# Edits to a minibinder for a GAF domain-containing protein from Alteribacter

## Sequences and site

Target, GAF domain-containing protein (possibly one domain of a longer protein): MNKSDLLDELRMEVGLAYDYARDLDDFIGRVGRALFEGAWRNVTISIYLVEDETRIIPVHFFGNVMSLGNSGGFGEGWLKVCSRARPVVLKREKNQTILLPVREGGKVRHILSMQISSNVYVLTEQDLFFVEELVSFIEAKGKLL

Starting minibinder, 78 residues: MSPYDEVFEYIDYVERVLRRRLKRRGRSISKDAARFIFGGPRYELEEYIRRGIDDVEPLYRRIERLARKVYRRILRRR

Backbone model:
Amino acid sequence: MNKSDLLDELRMEVGLAYDYARDLDDFIGRVGRALFEGAWRNVTISIYLVEDETRIIPVHFFGNVMSLGNSGGFGEGWLKVCSRARPVVLKREKNQTILLPVREGGKVRHILSMQISSNVYVLTEQDLFFVEELVSFIEAKGKLL
Amino acid sequence: MSPYDEVFEYIDYVERVLRRRLKRRGRSISKDAARFIFGGPRYELEEYIRRGIDDVEPLYRRIERLARKVYRRILRRR
Repeated sequence: MNKSDLLDELRMEVGLAYDYARDLDDFIGRVGRALFEGAWRNVTISIYLVEDETRIIPVHFFGNVMSLGNSGGFGEGWLKVCSRARPVVLKREKNQTILLPVREGGKVRHILSMQISSNVYVLTEQDLFFVEELVSFIEAKGKLL
Repeated sequence: MSPYDEVFEYIDYVERVLRRRLKRRGRSISKDAARFIFGGPRYELEEYIRRGIDDVEPLYRRIERLARKVYRRILRRR
């Protein structure tokens, strides 16, 4: 399955979950599951709640091993994603991590962390456009609720 | 009107038809969900414009295939 077809399937699953979800937290969990079960099969999804702008609390995990930094949220990329409120891509020897900030009322309230093996999937502009679109879509749900 | 503009309008049209036909079957999909789902064809159309690809027929086929898939998926749900 090519990348365009894979992302179409993800858009469909996420889009259908949008109407079904009862609240924003429910929707974010459904998004995490859709991403994990969908086109990005070798992905680890970790979802965090950001409380009081300083605490990062894991609320959902999909994958084999939770990848939470031991820095308490002061590690590479985490302060940047919170301050900029824009996706951050982190590259390591064997993994790529995308940190997606979700805002409520102008503040980052959730972070979706997607860890993808570098040797299985190549991130391109198409993926980055998708994740920007995804963040906007999640935030739109929060405004309705 | 350019051929690219016609494809943009076709995507909007297909979204509306999909929502109307689902409504007739006692189902629904929100406008926001439909627009998100059709983000893939919109992205590809932007690529066609950037690259100057003038044969847009594959885009029409992709849009129609996606609409059928969405329609069937929603009708399978209870």

Every verdict on binding below rests on a computed score for the interface, and the structures are predicted too; nothing was measured.

The site lies on helices of the target, in an early stretch from Ser4 to Tyr20 and a late one from Phe129 to Lys141. It mixes acidic residues (Asp5, Asp8, Glu9, Glu13, Asp19, Glu133), basic ones (Arg11, Lys141) and greasy or aromatic ones (Met12, Val14, Leu16, Phe129, Leu134, Phe137).

In the starting model, binder helix 2 covered the greasy part. Phe36 lay against Arg11, Val14, Glu133, Leu134 and Phe137, Ile37 against Met12 and Gly15, Ala33 against Gly15, and Tyr43 against Gln126 and Phe129. Helix 3 faced the acids, with salt bridges from Arg62 to Asp8, Lys69 to Glu9, and Arg73 to Glu9 and Glu13. Val70 and Ile74 packed on Met12 and Leu16. Ser30, in the loop before helix 2, hydrogen-bonded to Asp19, and Asp32 to Tyr18.

## Step 1: p.Ala33Glu/p.Lys69Arg/p.Arg77Gln

This step edited helix 2, helix 3 and the C-terminal loop of the binder. The set was predicted to destabilize the complex strongly, so the starting design remained the current lead. Ala33 had packed on target Gly15; Glu33 instead reached Phe137 and Lys141, forming a salt bridge with the latter, but sat close to Asp19. Binder Ser30 lost its hydrogen bonds to Asp19. Repulsion between the two acids may have contributed. Arg69 kept the salt bridge to Glu9, and residue 77 made only slight contact before and after.

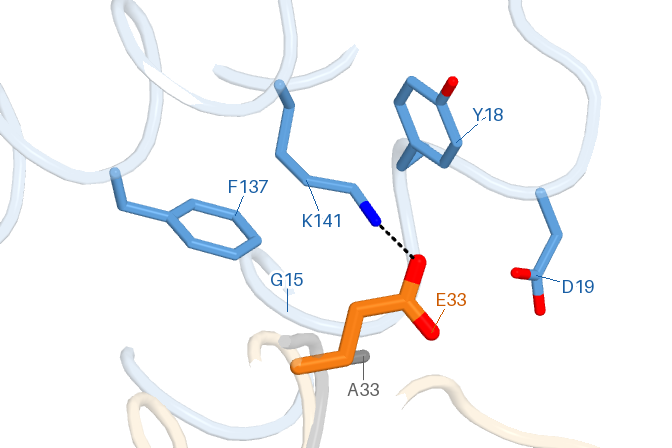
Close-up of p.Ala33Glu, with the old side chain in gray, the new one in orange and target residues Gly15, Tyr18, Asp19, Phe137 and Lys141 in blue. Throughout, dashed lines are the polar contacts of just the one model drawn; some don't hold up in repeat predictions, and the text doesn't count them.

## Step 2: p.Val17Glu/p.Ile29Leu/p.Ile49Arg

These edits fell in helix 1, the loop before helix 2, and helix 2. Together they were predicted to be neutral, and the current lead stayed in place. None of the three positions had a firm contact before, and none gained one: Leu29 still only grazed Leu16 and Asp19, now with Gly15. The binder nevertheless shifted. Arg62 and Lys69 lost their salt bridges to Asp8 and Glu9, and Val70 left Met12, while binder Tyr10 bonded to Asp8 and Leu18 packed on Met12. These exchanges may have offset one another.

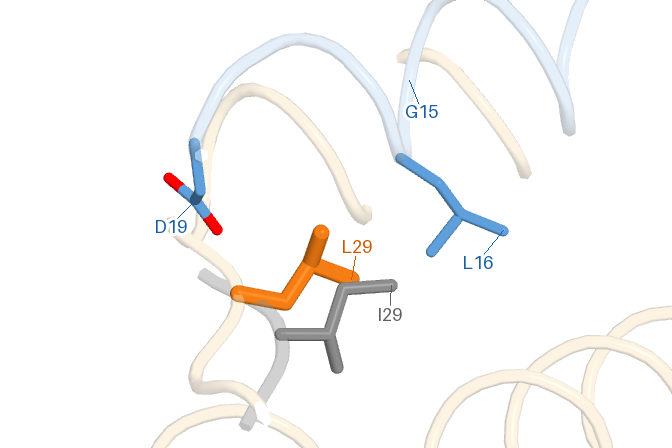
Close-up of p.Ile29Leu with target residues Gly15, Leu16 and Asp19.

## Step 3: p.Tyr43His/p.Ile74Leu

One edit changed an aromatic residue in helix 2, the other a greasy one in helix 3. No real change in stability was predicted, and the pair was not carried forward. Tyr43 had packed on target Gln126 and Phe129; His43 kept Phe129 and hydrogen-bonded to Glu125. Leu74 packed on Leu16 just as Ile74 had. The like-for-like contacts fit the neutral result, since His is still aromatic and Leu still greasy.

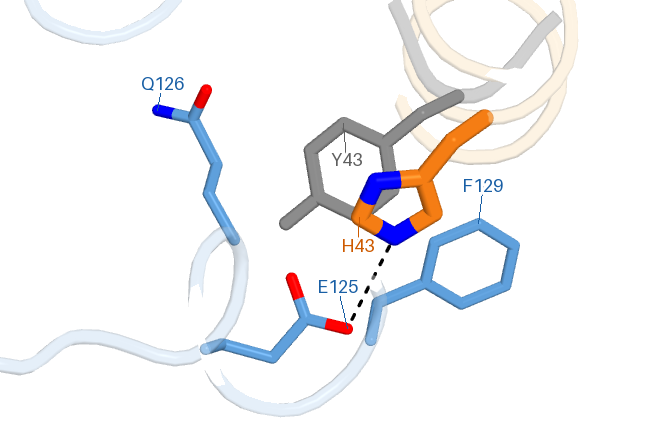
Close-up of p.Tyr43His with target residues Glu125, Gln126 and Phe129.

## Step 4: p.Gly39Tyr/p.Arg62Thr

Here a helix 2 glycine became a large aromatic, and a helix 3 arginine became a small polar residue. The pair was predicted to destabilize the complex, leaving the lead as it was. Tyr39 packed on target Glu133, which Gly39 had only grazed. Arg62 had held Asp8 in a salt bridge, whereas Thr62 hardly met it. Loss of that charge pairing is a plausible cause, though the two edits were not separated. A new hydrogen bond from the Arg77 side chain to the backbone of Leu16 did not make up the difference.

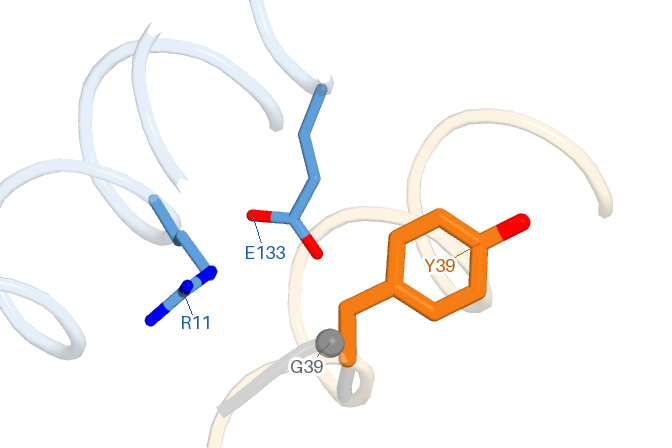
Close-up of p.Gly39Tyr with target residues Arg11 and Glu133.

## Step 5: p.Ala33Pro/p.Phe36Ala/p.Gly40Ala

All three edits lay in helix 2. A strongly destabilized complex was predicted, and the lead was retained. The binder took up a different pose, in which none of the edited residues held a steady target contact. Phe36 had been the broadest greasy contact, spanning Arg11, Val14, Glu133, Leu134 and Phe137. Ala is much too small to fill that space, which may explain part of the loss; proline is also a poor fit within a helix, so the blame cannot be assigned.

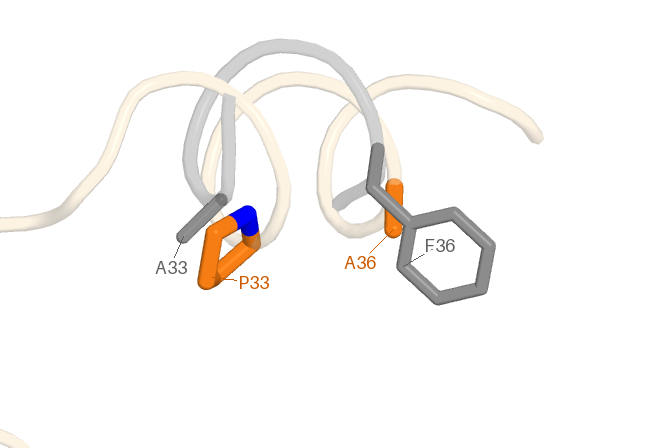
Close-up of p.Phe36Ala and p.Ala33Pro, with the old binder laid onto the new pose and no target residue close enough to be drawn.

## Step 6: p.Phe36Tyr/p.Tyr43His

Two aromatic positions in helix 2 were edited. This pair was predicted to stabilize the complex, and it became the current lead. Tyr36 packed on the same five target residues as Phe36. His43 again met Phe129 and Glu125. Nearby, binder Asp32 gave up its hydrogen bond to Tyr18 and formed a salt bridge with Lys141, an attraction that may have helped. Since p.Tyr43His was neutral alongside p.Ile74Leu, p.Phe36Tyr could matter more, but neither edit was tested alone.

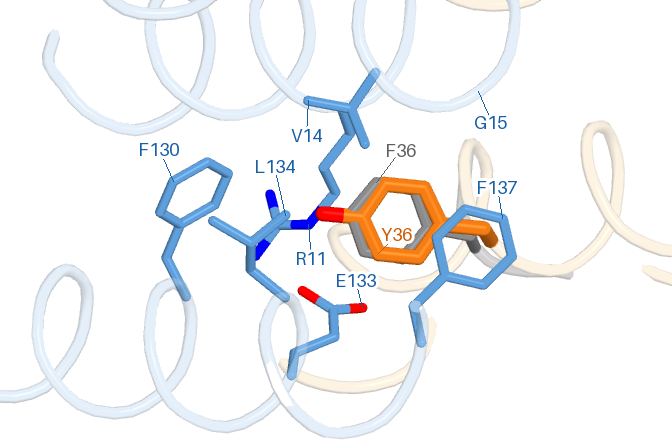
Close-up of p.Phe36Tyr with target residues Arg11, Val14, Gly15, Phe130, Glu133, Leu134 and Phe137.

## Step 7: p.Asp32Met/p.Gly40Asn

Both edits were again in helix 2, one removing a charge and the other adding a polar side chain. The complex was predicted to be strongly destabilized, and the step 6 design stayed in front. Met32 kept its packing on target Tyr18 but lost Lys141, which an uncharged side chain cannot pair with; that may be part of the cost. Asn40 gained hydrogen bonds to Asp8 and to the backbone of Ser4, and packed on Arg11. These extra contacts evidently did not rescue the pair.

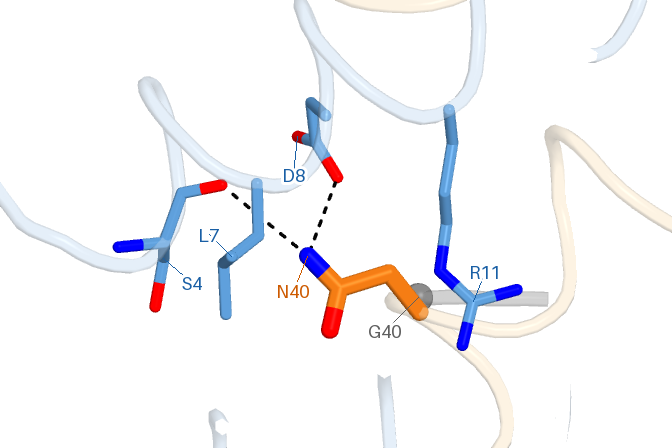
Close-up of p.Gly40Asn with target residues Ser4, Leu7, Asp8 and Arg11.

## Step 8: p.Ile29Asn/p.Ala33Val/p.Arg73Gln

The edits touched the loop before helix 2, helix 2 itself, and helix 3. Strong destabilization was predicted, and nothing was carried forward. The model of this variant was too uncertain for its contacts to be read. In the lead, Ile29 had only grazed Leu16 and Asp19, Ala33 had packed on Gly15, and Arg73 had joined packing on Met12 and Leu16 to a salt bridge with Glu13. Gln73 could not carry that charge, but which edit did the damage is unknown.

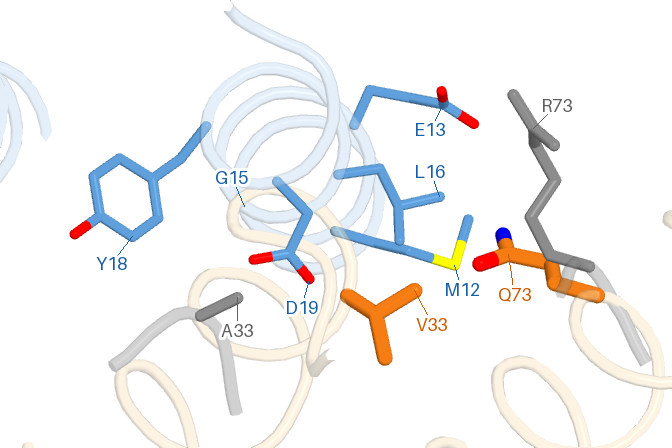
Close-up of p.Arg73Gln and p.Ala33Val, with the variant laid onto the earlier design's pose and target residues Met12, Glu13, Gly15, Leu16, Tyr18 and Asp19.

## Step 9: p.Arg72Glu/p.Ile74Val/p.Arg77His

Two edits were in helix 3 and one in the loop after it. Together they were predicted to stabilize the complex, and all three entered the new current lead. Residue 72 had no steady target contact before or after. Val74 packed on Leu16 as Ile74 had. Arg77 had hydrogen-bonded to and packed on target Tyr20; His77 kept only the packing. Lys69 now also packed on Glu9, while Asp32 left Tyr18. The contacts changed too little to explain the gain.

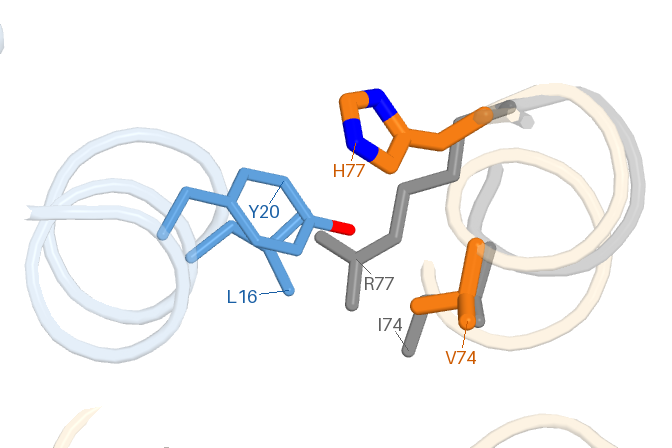
Close-up of p.Arg77His and p.Ile74Val with target residues Leu16 and Tyr20.

## Step 10: p.Ile29Val/p.Lys69Tyr

A loop residue was trimmed and a helix 3 lysine became aromatic. The pair was predicted to destabilize the complex, so the step 9 design remained the lead. Val29 grazed Leu16 and Asp19 exactly as Ile29 had. Tyr69 still packed on target Glu9, and added Met12, but the salt bridge to Glu9 was gone. The missing positive charge is the likeliest reason. His77 also lost its packing on Tyr20.

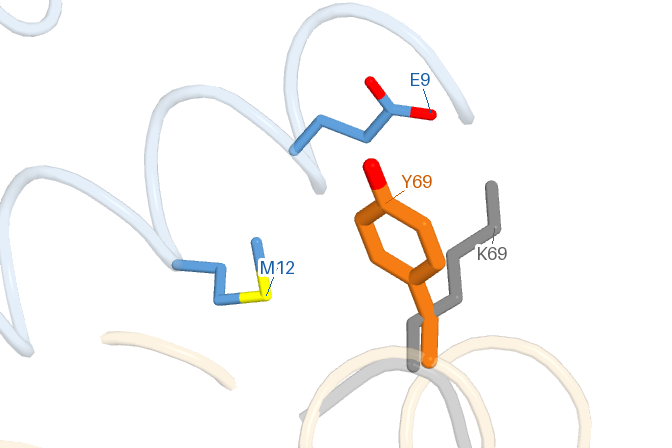
Close-up of p.Lys69Tyr with target residues Glu9 and Met12.

## Step 11: p.Arg62Lys/p.Arg73Ile

Two helix 3 arginines were edited, one to another base and one to a greasy residue. The prediction was of strong destabilization, and the lead did not change. Lys62 looked well placed, with salt bridges to Asp5 and Asp8 and a hydrogen bond to Ser4. Ile73 kept Met12 but lost Leu16 and the salt bridge to Glu13, as a greasy side chain must. That loss may weigh heavily, although Leu66 also left Asp8, Val74 left Leu16, and binder Glu44 came near Asp8.

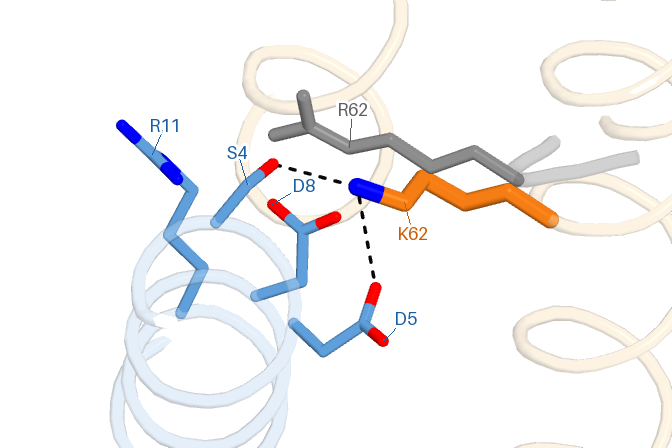
Close-up of p.Arg62Lys with target residues Ser4, Asp5, Asp8 and Arg11.

## Step 12: p.Arg62Glu/p.Arg73Gln

The same two arginines changed again, this time to an acid and a neutral amide. The complex was predicted to be strongly destabilized, and the lead held. Glu62 lay against target Asp8, placing two negative charges together where there had been a salt bridge; repulsion there is a reasonable inference. Gln73 still packed on Met12 and Leu16 but no longer paired with Glu13. A new salt bridge from Arg65 to Glu9 did not compensate.

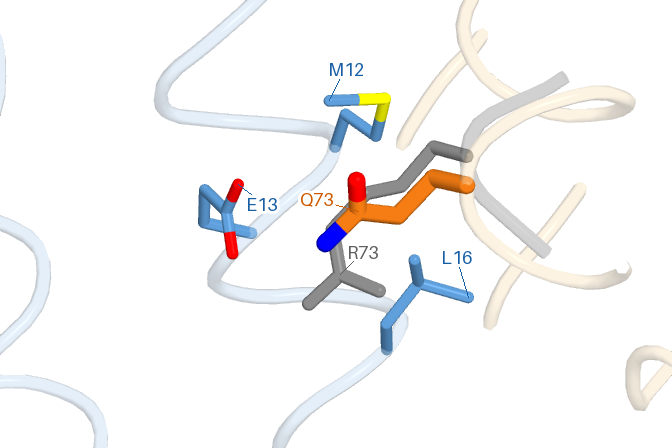
Close-up of p.Arg73Gln with target residues Met12, Glu13 and Leu16.

## Step 13: p.His43Leu/p.Arg73Lys

This step replaced the helix 2 histidine with a greasy residue and the helix 3 arginine with lysine. Once more, strong destabilization was predicted, and the variant was set aside. Leu43 lost the packing on target Phe129 and merely grazed Arg11 and Glu133. Lys73 kept the salt bridge to Glu13 but lost Met12 and Leu16. Poorer cover of the target's greasy surface may be the reason, with the share of each edit unresolved.

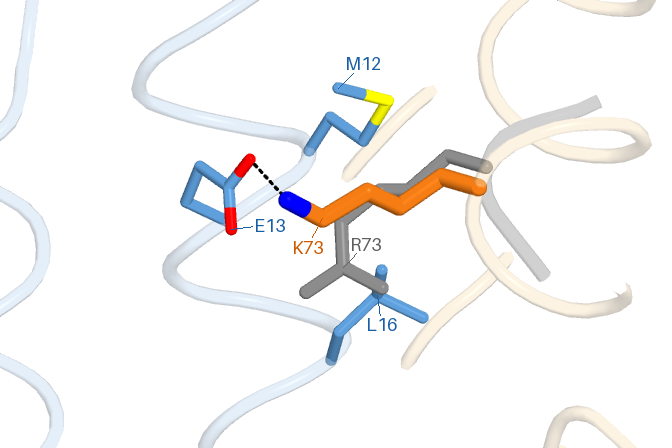
Close-up of p.Arg73Lys with target residues Met12, Glu13 and Leu16.

## Step 14: p.Lys23Arg/p.Leu66Ile/p.Lys69Arg

Three conservative edits were made, one in helix 1 and two in helix 3. They were predicted to be neutral, and the lead was kept. Residue 23 had no steady target contact in either form, and Ile66 packed on Asp8 as Leu66 had. Arg69 retained the salt bridge to target Glu9 and added packing on Met12. Asp32 swapped Lys141 for Tyr18, and His77 left Tyr20. Preserved charge and size may account for the small effect.

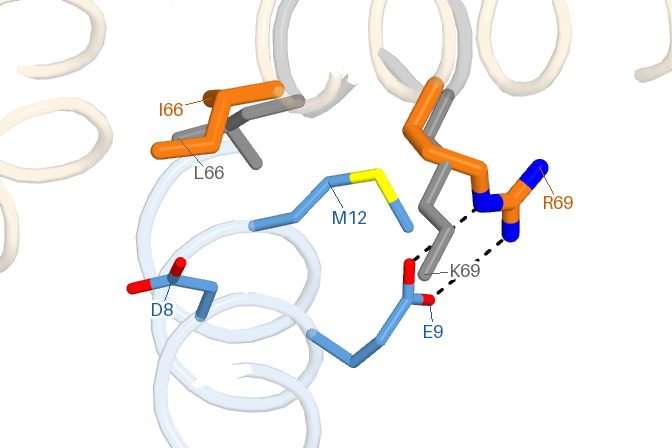
Close-up of p.Lys69Arg and p.Leu66Ile with target residues Asp8, Glu9 and Met12.

## Step 15: p.Tyr36Arg/p.Ile37Phe

Neighboring residues at the center of helix 2 were edited. The pair was predicted to destabilize the complex strongly, and it was dropped. No trustworthy model was available to show the new contacts. In the lead, Tyr36 covered Val14, Leu134 and Phe137 as well as Arg11 and Glu133, while Ile37 packed on Met12. Placing a positive charge among greasy residues and near target Arg11 would be expected to cost stability.

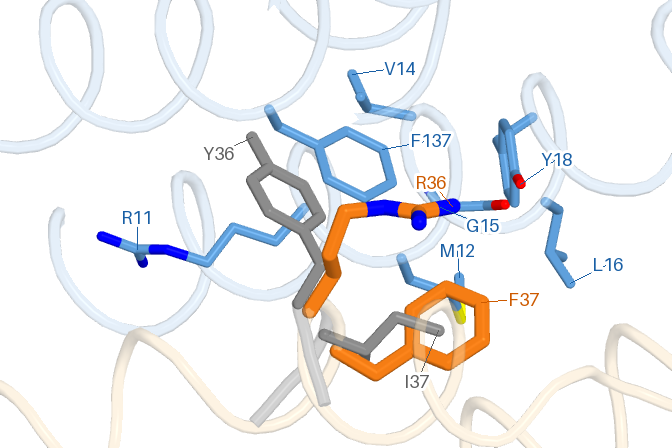
Close-up of p.Tyr36Arg and p.Ile37Phe, with the variant laid onto the earlier design's pose and target residues Arg11, Met12, Val14, Gly15, Leu16, Tyr18 and Phe137.

## Step 16: p.Ile29Leu/p.Ala33Leu/p.Ile37Asn

One loop edit was combined with two in helix 2. Strong destabilization was predicted, with no change of lead. This model, too, was uncertain, so the new contacts cannot be described. The edits enlarged Ala33, which had packed on target Gly15, and made Ile37, which had packed on Met12, polar. Asn is a poor match for greasy Met12, a possible cause. p.Ile29Leu had formed part of a neutral set in step 2, which makes it a less obvious culprit.

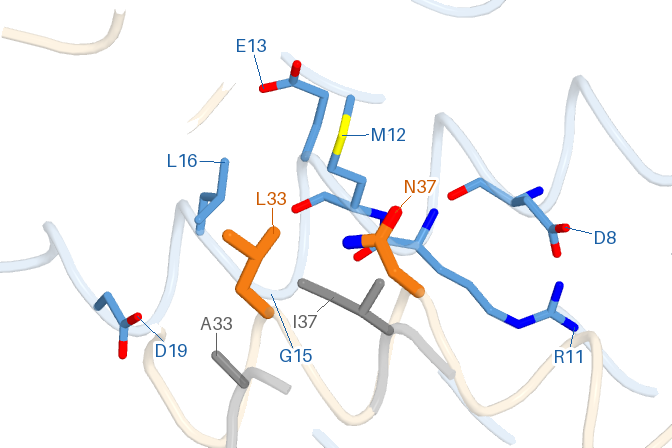
Close-up of p.Ile37Asn and p.Ala33Leu, with the variant laid onto the earlier design's pose and target residues Asp8, Arg11, Met12, Glu13, Gly15, Leu16 and Asp19.

## Step 17: p.Arg73Gln/p.His77Asp

A helix 3 arginine became neutral and the loop histidine became acidic. The pair was predicted to destabilize the complex, though less severely than the preceding set, and the lead stood. Gln73 still packed on target Met12 and Leu16, without the salt bridge to Glu13. Asp77 only grazed Tyr20, where His77 had packed. The lost charge pairing at Glu13 may be responsible, but the weaker hold on Tyr20 cannot be excluded.

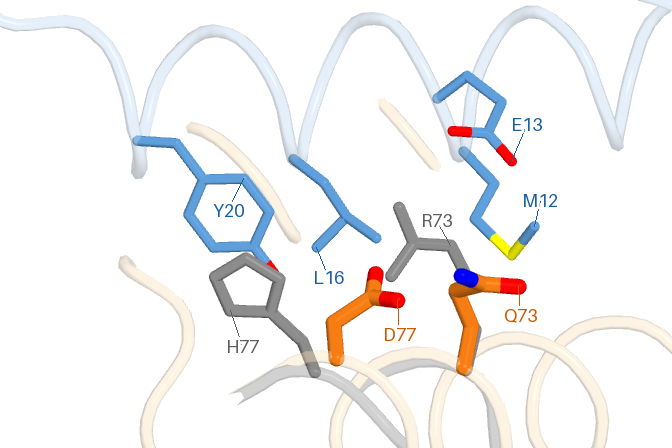
Close-up of p.Arg73Gln and p.His77Asp with target residues Met12, Glu13, Leu16 and Tyr20.

## Step 18: p.Gly39Leu/p.Gly40Ala/p.Arg62Tyr

Both helix 2 glycines were enlarged and a helix 3 arginine became aromatic. The set was predicted to destabilize the complex strongly and was not adopted. Leu39 packed on target Glu133 and Ala40 on Arg11, contacts the glycines had barely made. Tyr62 hydrogen-bonded to and packed on Asp8, but without a salt bridge. Lys69 lost Glu9 altogether. Fewer opposite charges facing the target's acids may explain the result.

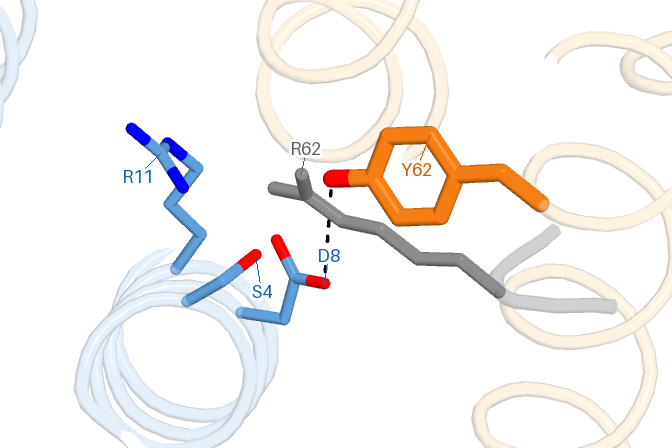
Close-up of p.Arg62Tyr with target residues Ser4, Asp8 and Arg11.

## Step 19: p.Ile37Met/p.Arg73Gly

The last step edited a greasy helix 2 residue and the helix 3 arginine. Destabilization was predicted, so the lead from step 9 was left standing. Met37 packed on target Met12, Gly15 and Leu16, more than Ile37 had reached. Gly73 only grazed Met12 and lost Leu16 and Glu13. Having no side chain to offer there is the likely weakness. Lys69 moved its salt bridge from Glu9 to Asp5.

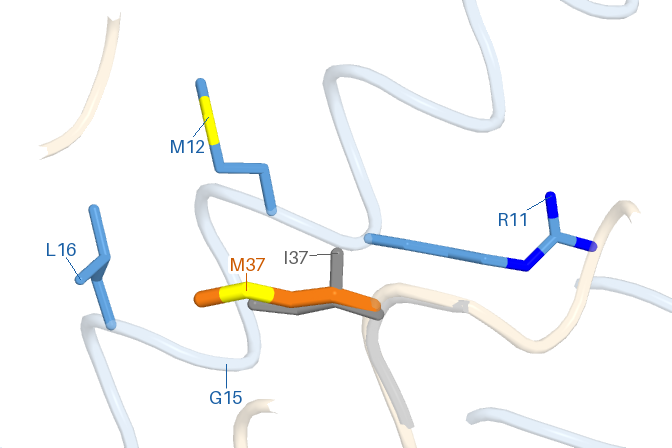
Close-up of p.Ile37Met with target residues Arg11, Met12, Gly15 and Leu16.

## Overall best design

The best design was the one reached at step 9, predicted to be more stable in complex than the starting design. It carries p.Phe36Tyr/p.Tyr43His/p.Arg72Glu/p.Ile74Val/p.Arg77His.

Final minibinder: MSPYDEVFEYIDYVERVLRRRLKRRGRSISKDAARYIFGGPRHELEEYIRRGIDDVEPLYRRIERLARKVYERVLRHR

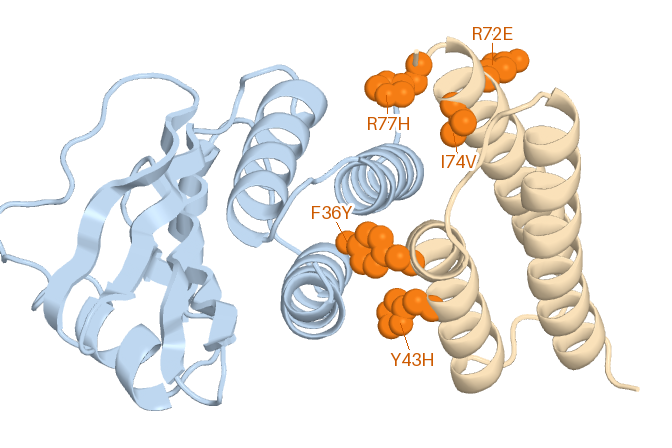
The whole final complex, with the target in pale blue, the binder in pale orange and the side chains that differ from the start as orange spheres.

## What this target wants from a binder

The predictions favor a helix 2 that is aromatic and greasy at its center. Position 36 calls for a large aromatic: Tyr was part of an improvement over Phe, while the sets containing Ala or Arg did badly. Position 37 suits Ile against Met12; Asn, Phe and Met all appeared in losing sets, though always with partners. Position 43 should probably stay aromatic to meet Phe129, and position 32 acidic to reach Lys141 or Tyr18. Position 33 is best left as small Ala beside Gly15, since Glu, Pro, Val and Leu all came in strongly destabilized sets. Larger residues at Gly39 and Gly40 never helped, even when they added contacts.

Helix 3 should present positive charge to the target's acids. Arg62 faces Asp8, and the sets with Thr, Glu or Tyr there lost stability; Lys kept the charge pairing but was tried only beside a damaging or neutralizing change at 73. Position 69 needs a base for Glu9, and Arg seems tolerable where Tyr did not. Arg73 appears to do two jobs, pairing with Glu13 and covering Met12 and Leu16. Gln, Ile, Lys and Gly each lost at least one of these, and every set containing them fared worse.

Position 74 accepts Ile, Leu or Val against Leu16. At position 77, His packing on Tyr20 belongs to the best design, whereas Asp and Gln came in losing sets. The main things to avoid are acids facing Asp8 or Asp19, polar or charged residues in the greasy center, and bulk at position 33. Because every step combined edits, these remain predicted tendencies rather than proven effects of single residues.